The C-terminal region of thioredoxin domain-containing protein 17 poses a mixed chemical problem. Acidic side chains and exposed backbone lie beside a patch of leucine and methionine, so a binder has to deal with both greasy surface and groups that are costly to take out of water.

Target sequence: MAPYTELKVQGYEEFTKVVKEHEDKNVFVYFTGNKNEQGVSWCPDCVKAEPVVRSQMEYLPEDSIFIFCQVGERPYWKDSGNAFKKILKLRGVPTLLRYGTAQKLEEEECFDANLVQMMFTEE

Starting minibinder, 80 residues: DLEEARRTGKVTARQYRRALRRMKRLIEEAKRLGKDPEEVRYFEKILRRLRGYDESRGSLMWYYLAAFIMIEKVQELLRQ

All the structures and outcomes here came from prediction, and none was measured at the bench. Each design added one binder mutation to the best design so far and was compared with it.

## Design 1: Ala66Trp

Ala66, in the binder's fourth helix, had no assignable contacts because the starting design could not be placed reliably on the target. With tryptophan there, the design ranked far better and became the best so far. The indole lay against the target's Leu105, Glu109, Leu115 and Met118. In this background, the extra nonpolar surface probably helped settle the binder into one position.

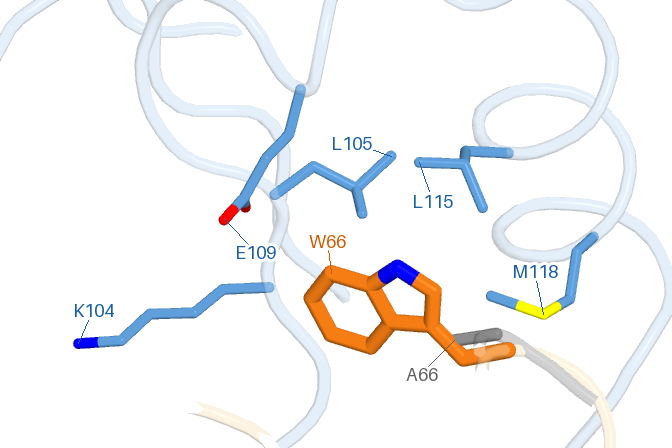
Ala66Trp, with the old side chain in gray, the new one in orange, and target residues Lys104, Leu105, Glu109, Leu115 and Met118 in blue. Dashes in these pictures mark polar contacts in a single prediction; some don't hold up in repeat predictions, and the text doesn't count them.

## Design 2: Tyr42Asn

In the binder's third helix, Tyr42 rested against the target's Glu108 and Glu109. Asparagine underperformed in silico and was not kept. It reached only Glu108. The binder's Arg49 gained contact with target Glu106 and Glu109, but losses elsewhere included a salt bridge from binder Arg6 to target Glu122. A small polar amide may be a poor cover for the carbon stem of a glutamate.

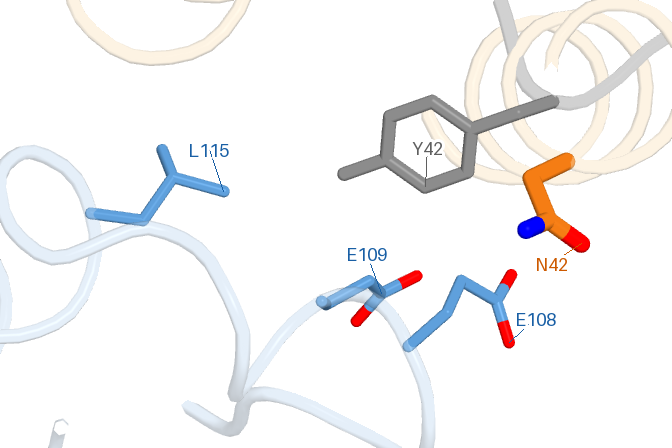
Tyr42Asn beside the target's Glu108, Glu109 and Leu115.

## Design 3: Tyr42Ile

The same tyrosine, lying against target Glu108 and Glu109, was next replaced by isoleucine. This was predicted to strengthen binding, and Ile42 joined Trp66 in the best design so far.

Like asparagine, isoleucine touched only Glu108, and binder Arg49 made the same gains. Those contacts therefore don't explain the opposite outcomes. Plausibly, isoleucine offered a better nonpolar surface than asparagine while fitting more easily than tyrosine.

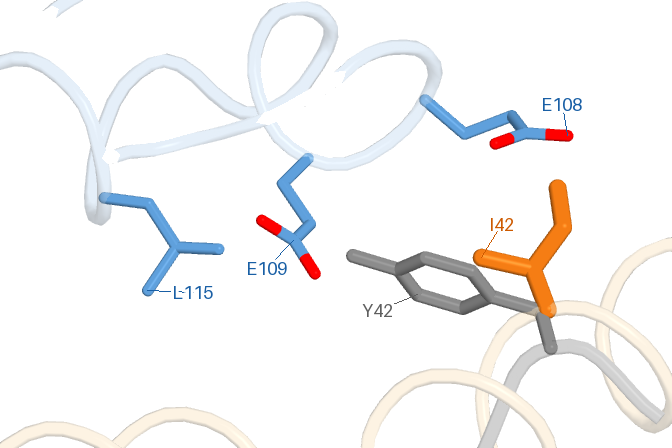
Tyr42Ile with target residues Glu108, Glu109 and Leu115.

## Design 4: Leu65Trp

Leu65, in the binder's fourth helix, sat against the target's Met118 and Glu122. The tryptophan version ranked worse, so leucine stayed. Despite its size, the indole only grazed those residues, although binder Lys73 picked up contact with target Asp112. The broad, rigid ring probably could not nestle where leucine did.

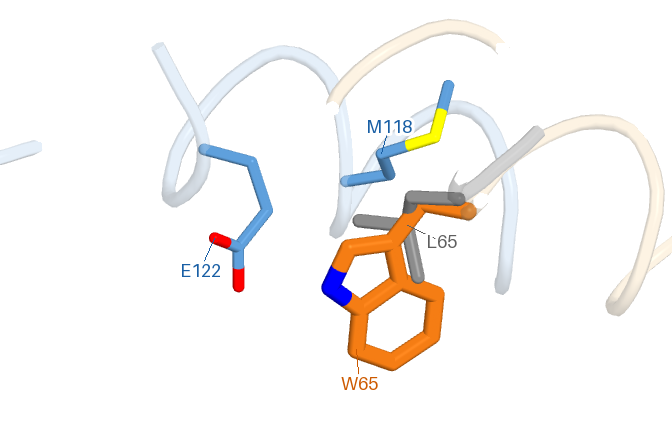
Leu65Trp next to the target's Met118 and Glu122.

## Design 5: Trp66Ala

This mutation returned binder position 66 to alanine, removing the ring that covered target Leu105, Glu109, Leu115 and Met118. It outperformed the best design so far in silico and was carried forward with Ile42.

Alanine just brushed Leu115 and Met118. However, binder Trp62 now reached target Leu105, and binder Tyr63 hydrogen-bonded to the backbone of target Lys104. With Ile42 present, the bulk at 66 may have been keeping these neighbors from seating fully. The value of a side chain can depend on the rest of the sequence.

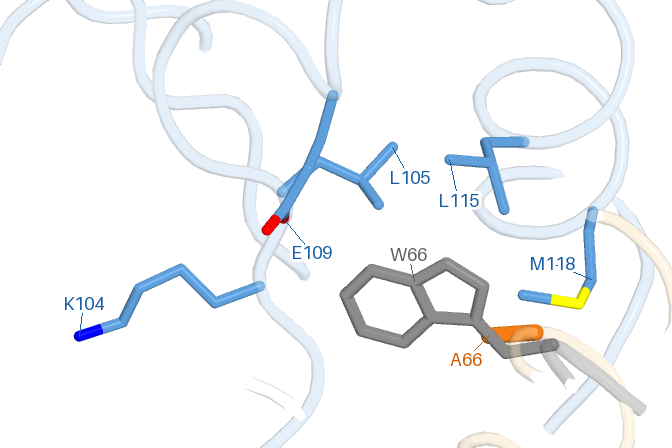
Trp66Ala among target residues Lys104, Leu105, Glu109, Leu115 and Met118.

## Design 6: Leu65Phe

Phenylalanine replaced the binder's Leu65, which still contacted target Met118 and Glu122. The ranking was essentially unchanged, and leucine was retained. The ring kept Met118 but not Glu122, while binder Trp62 gained a hydrogen bond to the Met118 backbone. The gain and loss may have roughly cancelled.

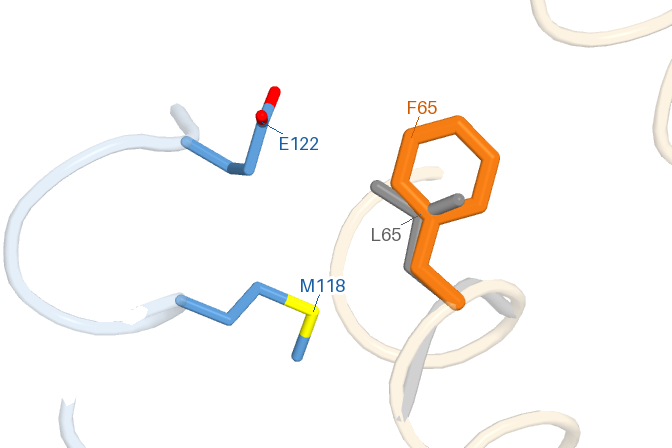
Leu65Phe with Met118 and Glu122 of the target.

## Design 7: Ile42Ser

The binder's Ile42, which leaned on target Glu108, became serine. This was predicted to destabilize the complex greatly, and isoleucine stayed.

Serine hardly reached Glu108, and binder Arg41 lost its salt bridge to that residue. Binder Arg49 traded its backbone hydrogen bond at target Lys104 for one at Glu106, and formed salt bridges with target Glu107 and Glu108. As with asparagine, a small polar residue seemed to support this helix poorly, and the new ion pairs evidently did not compensate.

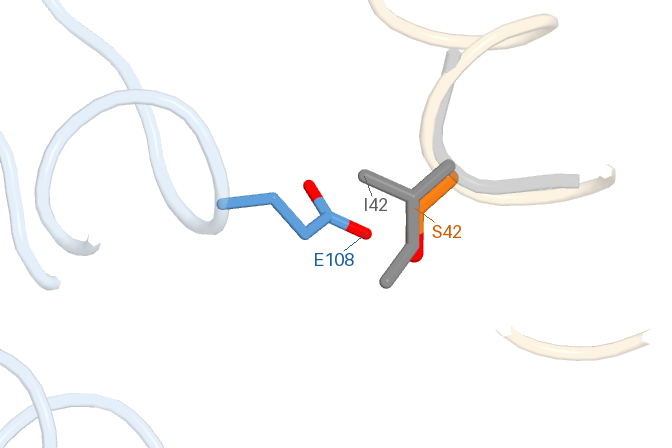
Ile42Ser beside the target's Glu108.

## Design 8: Arg51Glu

Arg51, in the binder's third helix, had no consistent partner on the target. Reversing its charge left predicted binding about the same, and the mutation was not adopted. Glutamate found no partner either, though binder Tyr53 settled against target Ala102. Charge probably mattered little at a position outside the contact surface.

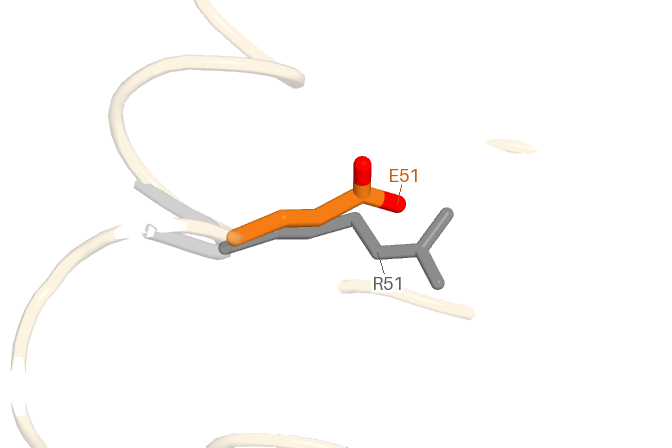
Arg51Glu, with no target residue near enough to be drawn.

## Design 9: Ile69Gly

Ile69, in the binder's fourth helix, nestled against the target's Asn114, Leu115 and Met118. Glycine ranked far worse and was discarded. The binder no longer had a reliable placement, so no new contacts could be read. Glycine removes the hydrophobic side chain and also tends to loosen helices, and either effect could have contributed.

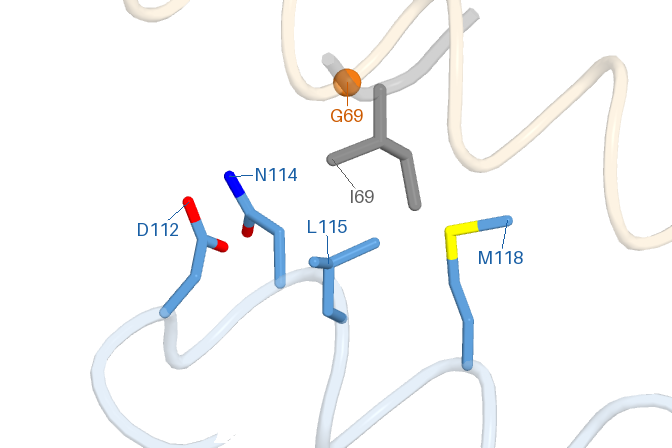
Ile69Gly with target residues Asp112, Asn114, Leu115 and Met118.

## Design 10: Met70Gln

The neighboring binder residue, Met70, touched the target's Leu115. Swapping it for glutamine, similar in length but polar, was predicted to diminish binding sharply, so methionine remained. Glutamine hydrogen-bonded to target Asp112 instead of covering Leu115, and binder Tyr63 lost its bond to the target's Lys104 backbone. A hydrogen bond that competes with water was likely poor payment for the hydrophobic contact.

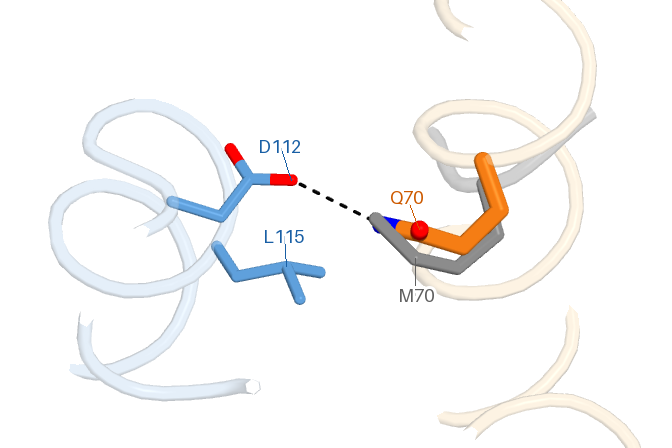
Met70Gln near the target's Asp112 and Leu115.

## Design 11: Tyr53Phe

Tyr53, in a binder loop, made only glancing contact with target Ala102. Removing its hydroxyl made no appreciable difference in silico, and tyrosine was kept. Phenylalanine sat more fully against Ala102, but this small peripheral contact apparently counted for little.

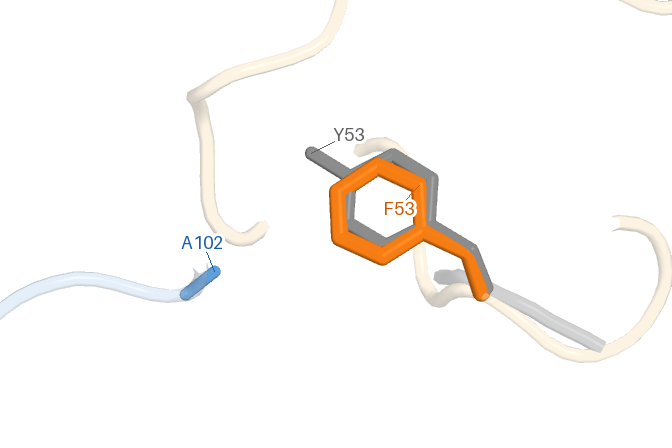
Tyr53Phe beside Ala102 of the target.

## Design 12: Arg49Tyr

From the binder's third helix, Arg49 lay along target Glu106 and Glu109, formed salt bridges with both, and hydrogen-bonded to the target's Lys104 backbone. Tyrosine was predicted to weaken binding severely and was not carried forward. No dependable binding arrangement emerged. A neutral phenol presumably could not replace a group that supplies both positive charge and several hydrogen-bond donors.

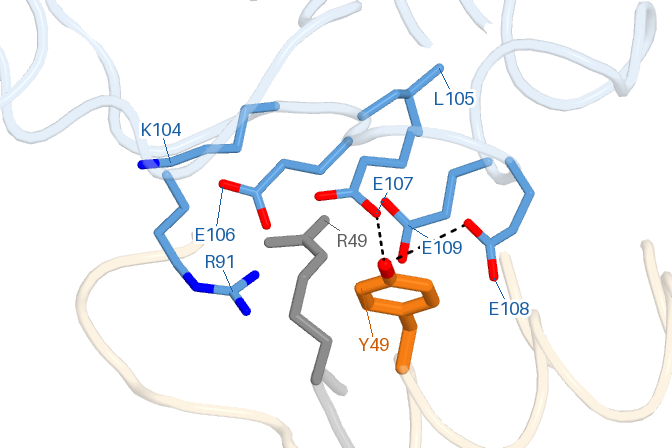
Arg49Tyr with the target's Arg91 and the stretch from Lys104 to Glu109.

## Design 13: Lys45Gly

One helical turn away, the binder's Lys45 formed salt bridges with target Glu107 and Glu108 and rested against the latter. The glycine design underperformed by a wide margin in silico, leaving lysine in place.

Glycine scarcely met Glu108. Binder Arg41 and Ile42 also lost their respective salt bridge and packing there, with Ile42 now touching target Phe111, and binder Arg49 lost its bond to the target's Lys104 backbone. Losing the charge, perhaps along with some helix rigidity, seemed to shift this side of the interface.

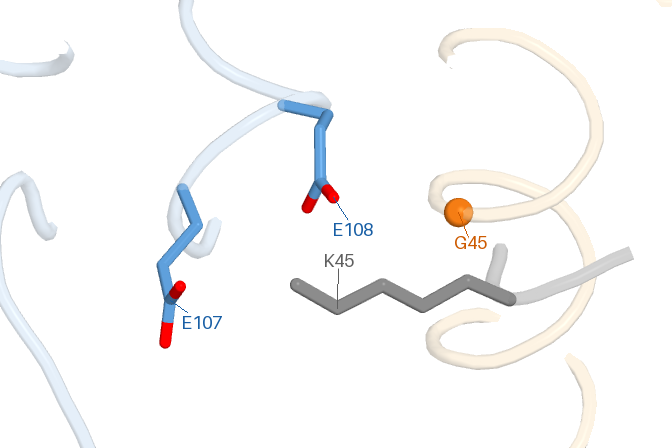
Lys45Gly opposite the target's Glu107 and Glu108.

## Design 14: Lys45Leu

Here leucine, a nonpolar helix former, replaced the binder lysine that paired with target Glu107 and Glu108. It ranked far worse, and Lys45 again stayed. Leucine kept contact with Glu108 but could form no salt bridges, and binder Arg41, Ile42 and Arg49 suffered the same losses as with glycine. Together, the two mutations suggested that the missing positive charge was the main problem.

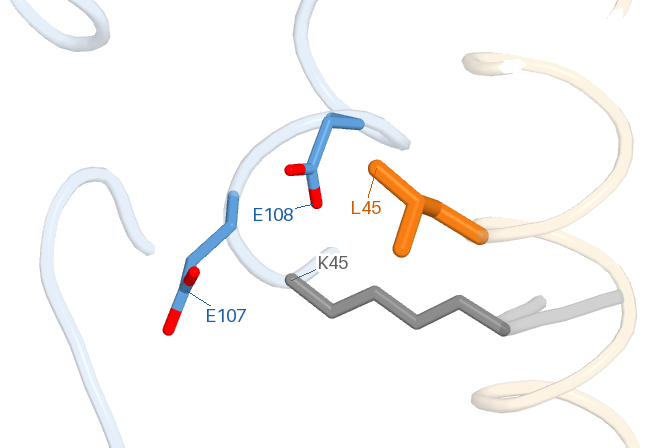
Lys45Leu with target residues Glu107 and Glu108.

## Design 15: Tyr63Met

Tyr63, in the binder's fourth helix, touched target Ala102 and hydrogen-bonded to the target backbone at Ala102 and Lys104. With methionine, the complex was predicted to be strongly destabilized, so tyrosine was retained. Methionine made no lasting contact with the target, probably because it lacks both the hydroxyl and the rigid ring that positions it.

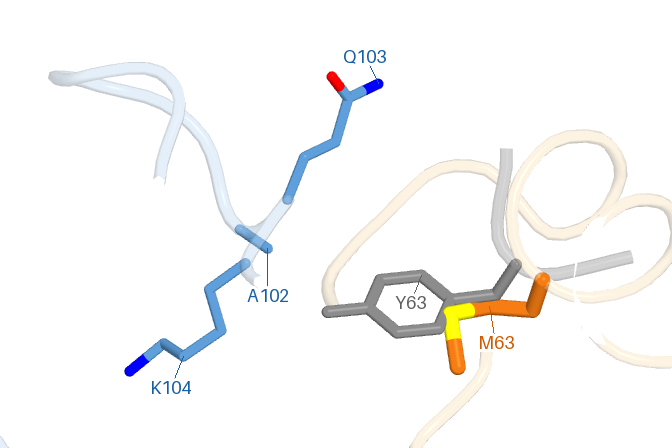
Tyr63Met beside the target's Ala102, Gln103 and Lys104.

## Design 16: Arg49Asn

Asparagine replaced the binder's Arg49, the partner of target Glu106, Glu109 and the Lys104 backbone. The design ranked worse and was set aside. Asparagine kept only the packing against Glu109, and binder Arg57 came close to the similarly charged target Lys104. Lost charge and reach likely explained the decline, though the small amide may have been easier to accommodate than tyrosine.

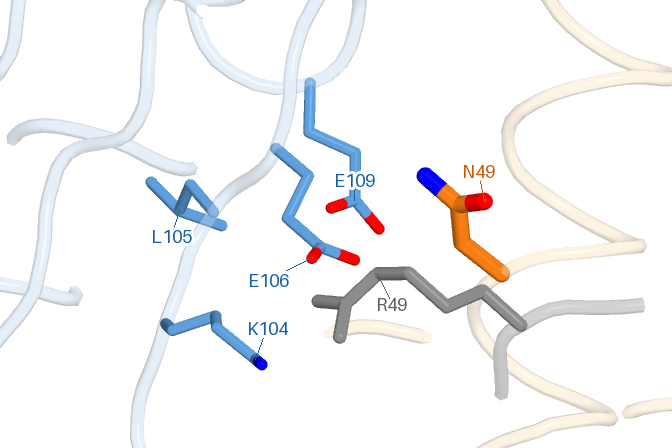
Arg49Asn with target residues Lys104, Leu105, Glu106 and Glu109.

## Design 17: Trp62His

Trp62, in the binder's fourth helix, spread across the target's Gln103, Leu105, Met118, Met119 and Glu122. Histidine was predicted to diminish binding, and tryptophan stayed.

The smaller ring held on to Gln103 and both methionines but lost Leu105 and Glu122. It gained a hydrogen bond to the target's Lys104 backbone, while binder Arg49 and Tyr63 lost theirs. Histidine appeared to fill the site only partly and to unsettle its neighbors.

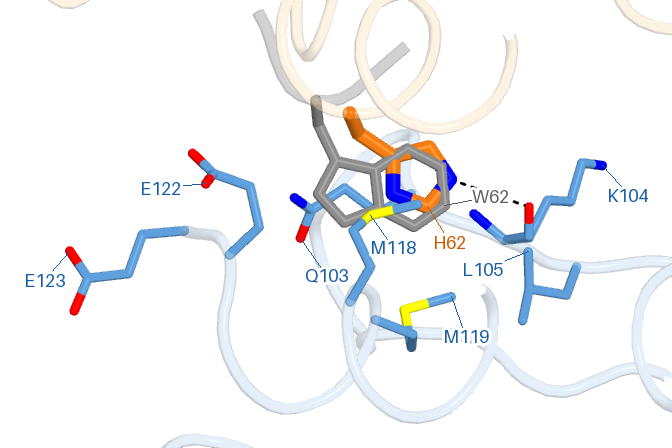
Trp62His among the target's Gln103, Lys104, Leu105, Met118, Met119, Glu122 and Glu123.

## Design 18: Trp62Ser

Serine took the place of the same binder tryptophan, which spanned target Gln103, Leu105, Met118, Met119 and Glu122. This design ranked far worse and was not kept. The binder's position on the target became uncertain. Taken with histidine, the result suggested that the penalty grew as nonpolar ring surface was removed.

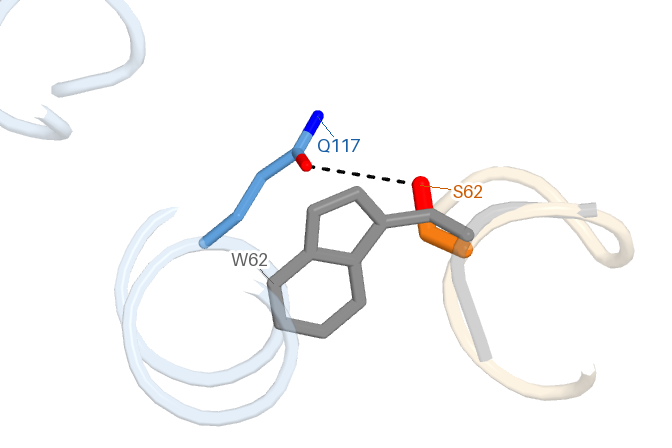
Trp62Ser, with the old binder overlaid on the new pose and the target's Gln117 drawn.

## The best design and what the predictions favored

Design 5 was the best overall: DLEEARRTGKVTARQYRRALRRMKRLIEEAKRLGKDPEEVRIFEKILRRLRGYDESRGSLMWYYLAAFIMIEKVQELLRQ

It ranked far better than the start and had a confidently predicted interface. Because position 66 had returned to alanine, Tyr42Ile was the only difference between them.

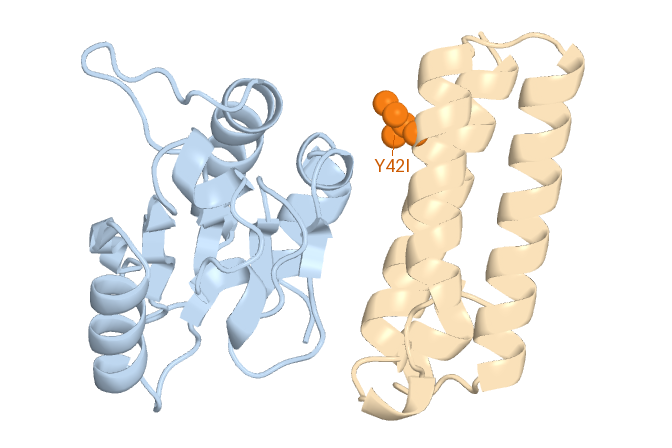
The whole final complex, with the target in pale blue, the binder in pale orange and the Tyr42Ile side chain as orange spheres.

Opposite the target's acidic run from Glu106 to Glu109, the predictions favored long, positively charged side chains at binder positions 45 and 49. Binder Arg41 added a salt bridge there, as Lys73 did with target Asp112, though neither was mutated. At binder position 42, isoleucine was preferred to tyrosine, and small polar residues fared worst.

Over the target's Leu105, Leu115, Met118 and Met119, the predictions favored a hydrophobic binder face made of Trp62, Ile69, Met70 and leucine or phenylalanine at 65. Beside it, binder Tyr63 supplied hydrogen bonds to the target backbone. Binder positions 51 and 53 tolerated the mutations tried.

The predictions argued against neutralizing binder positions 45 or 49, shrinking 62 or 69, putting a polar residue at 70, or giving up the phenol at 63. Extra bulk was not automatically useful either: once Ile42 was present, tryptophan was disfavored at both 65 and 66.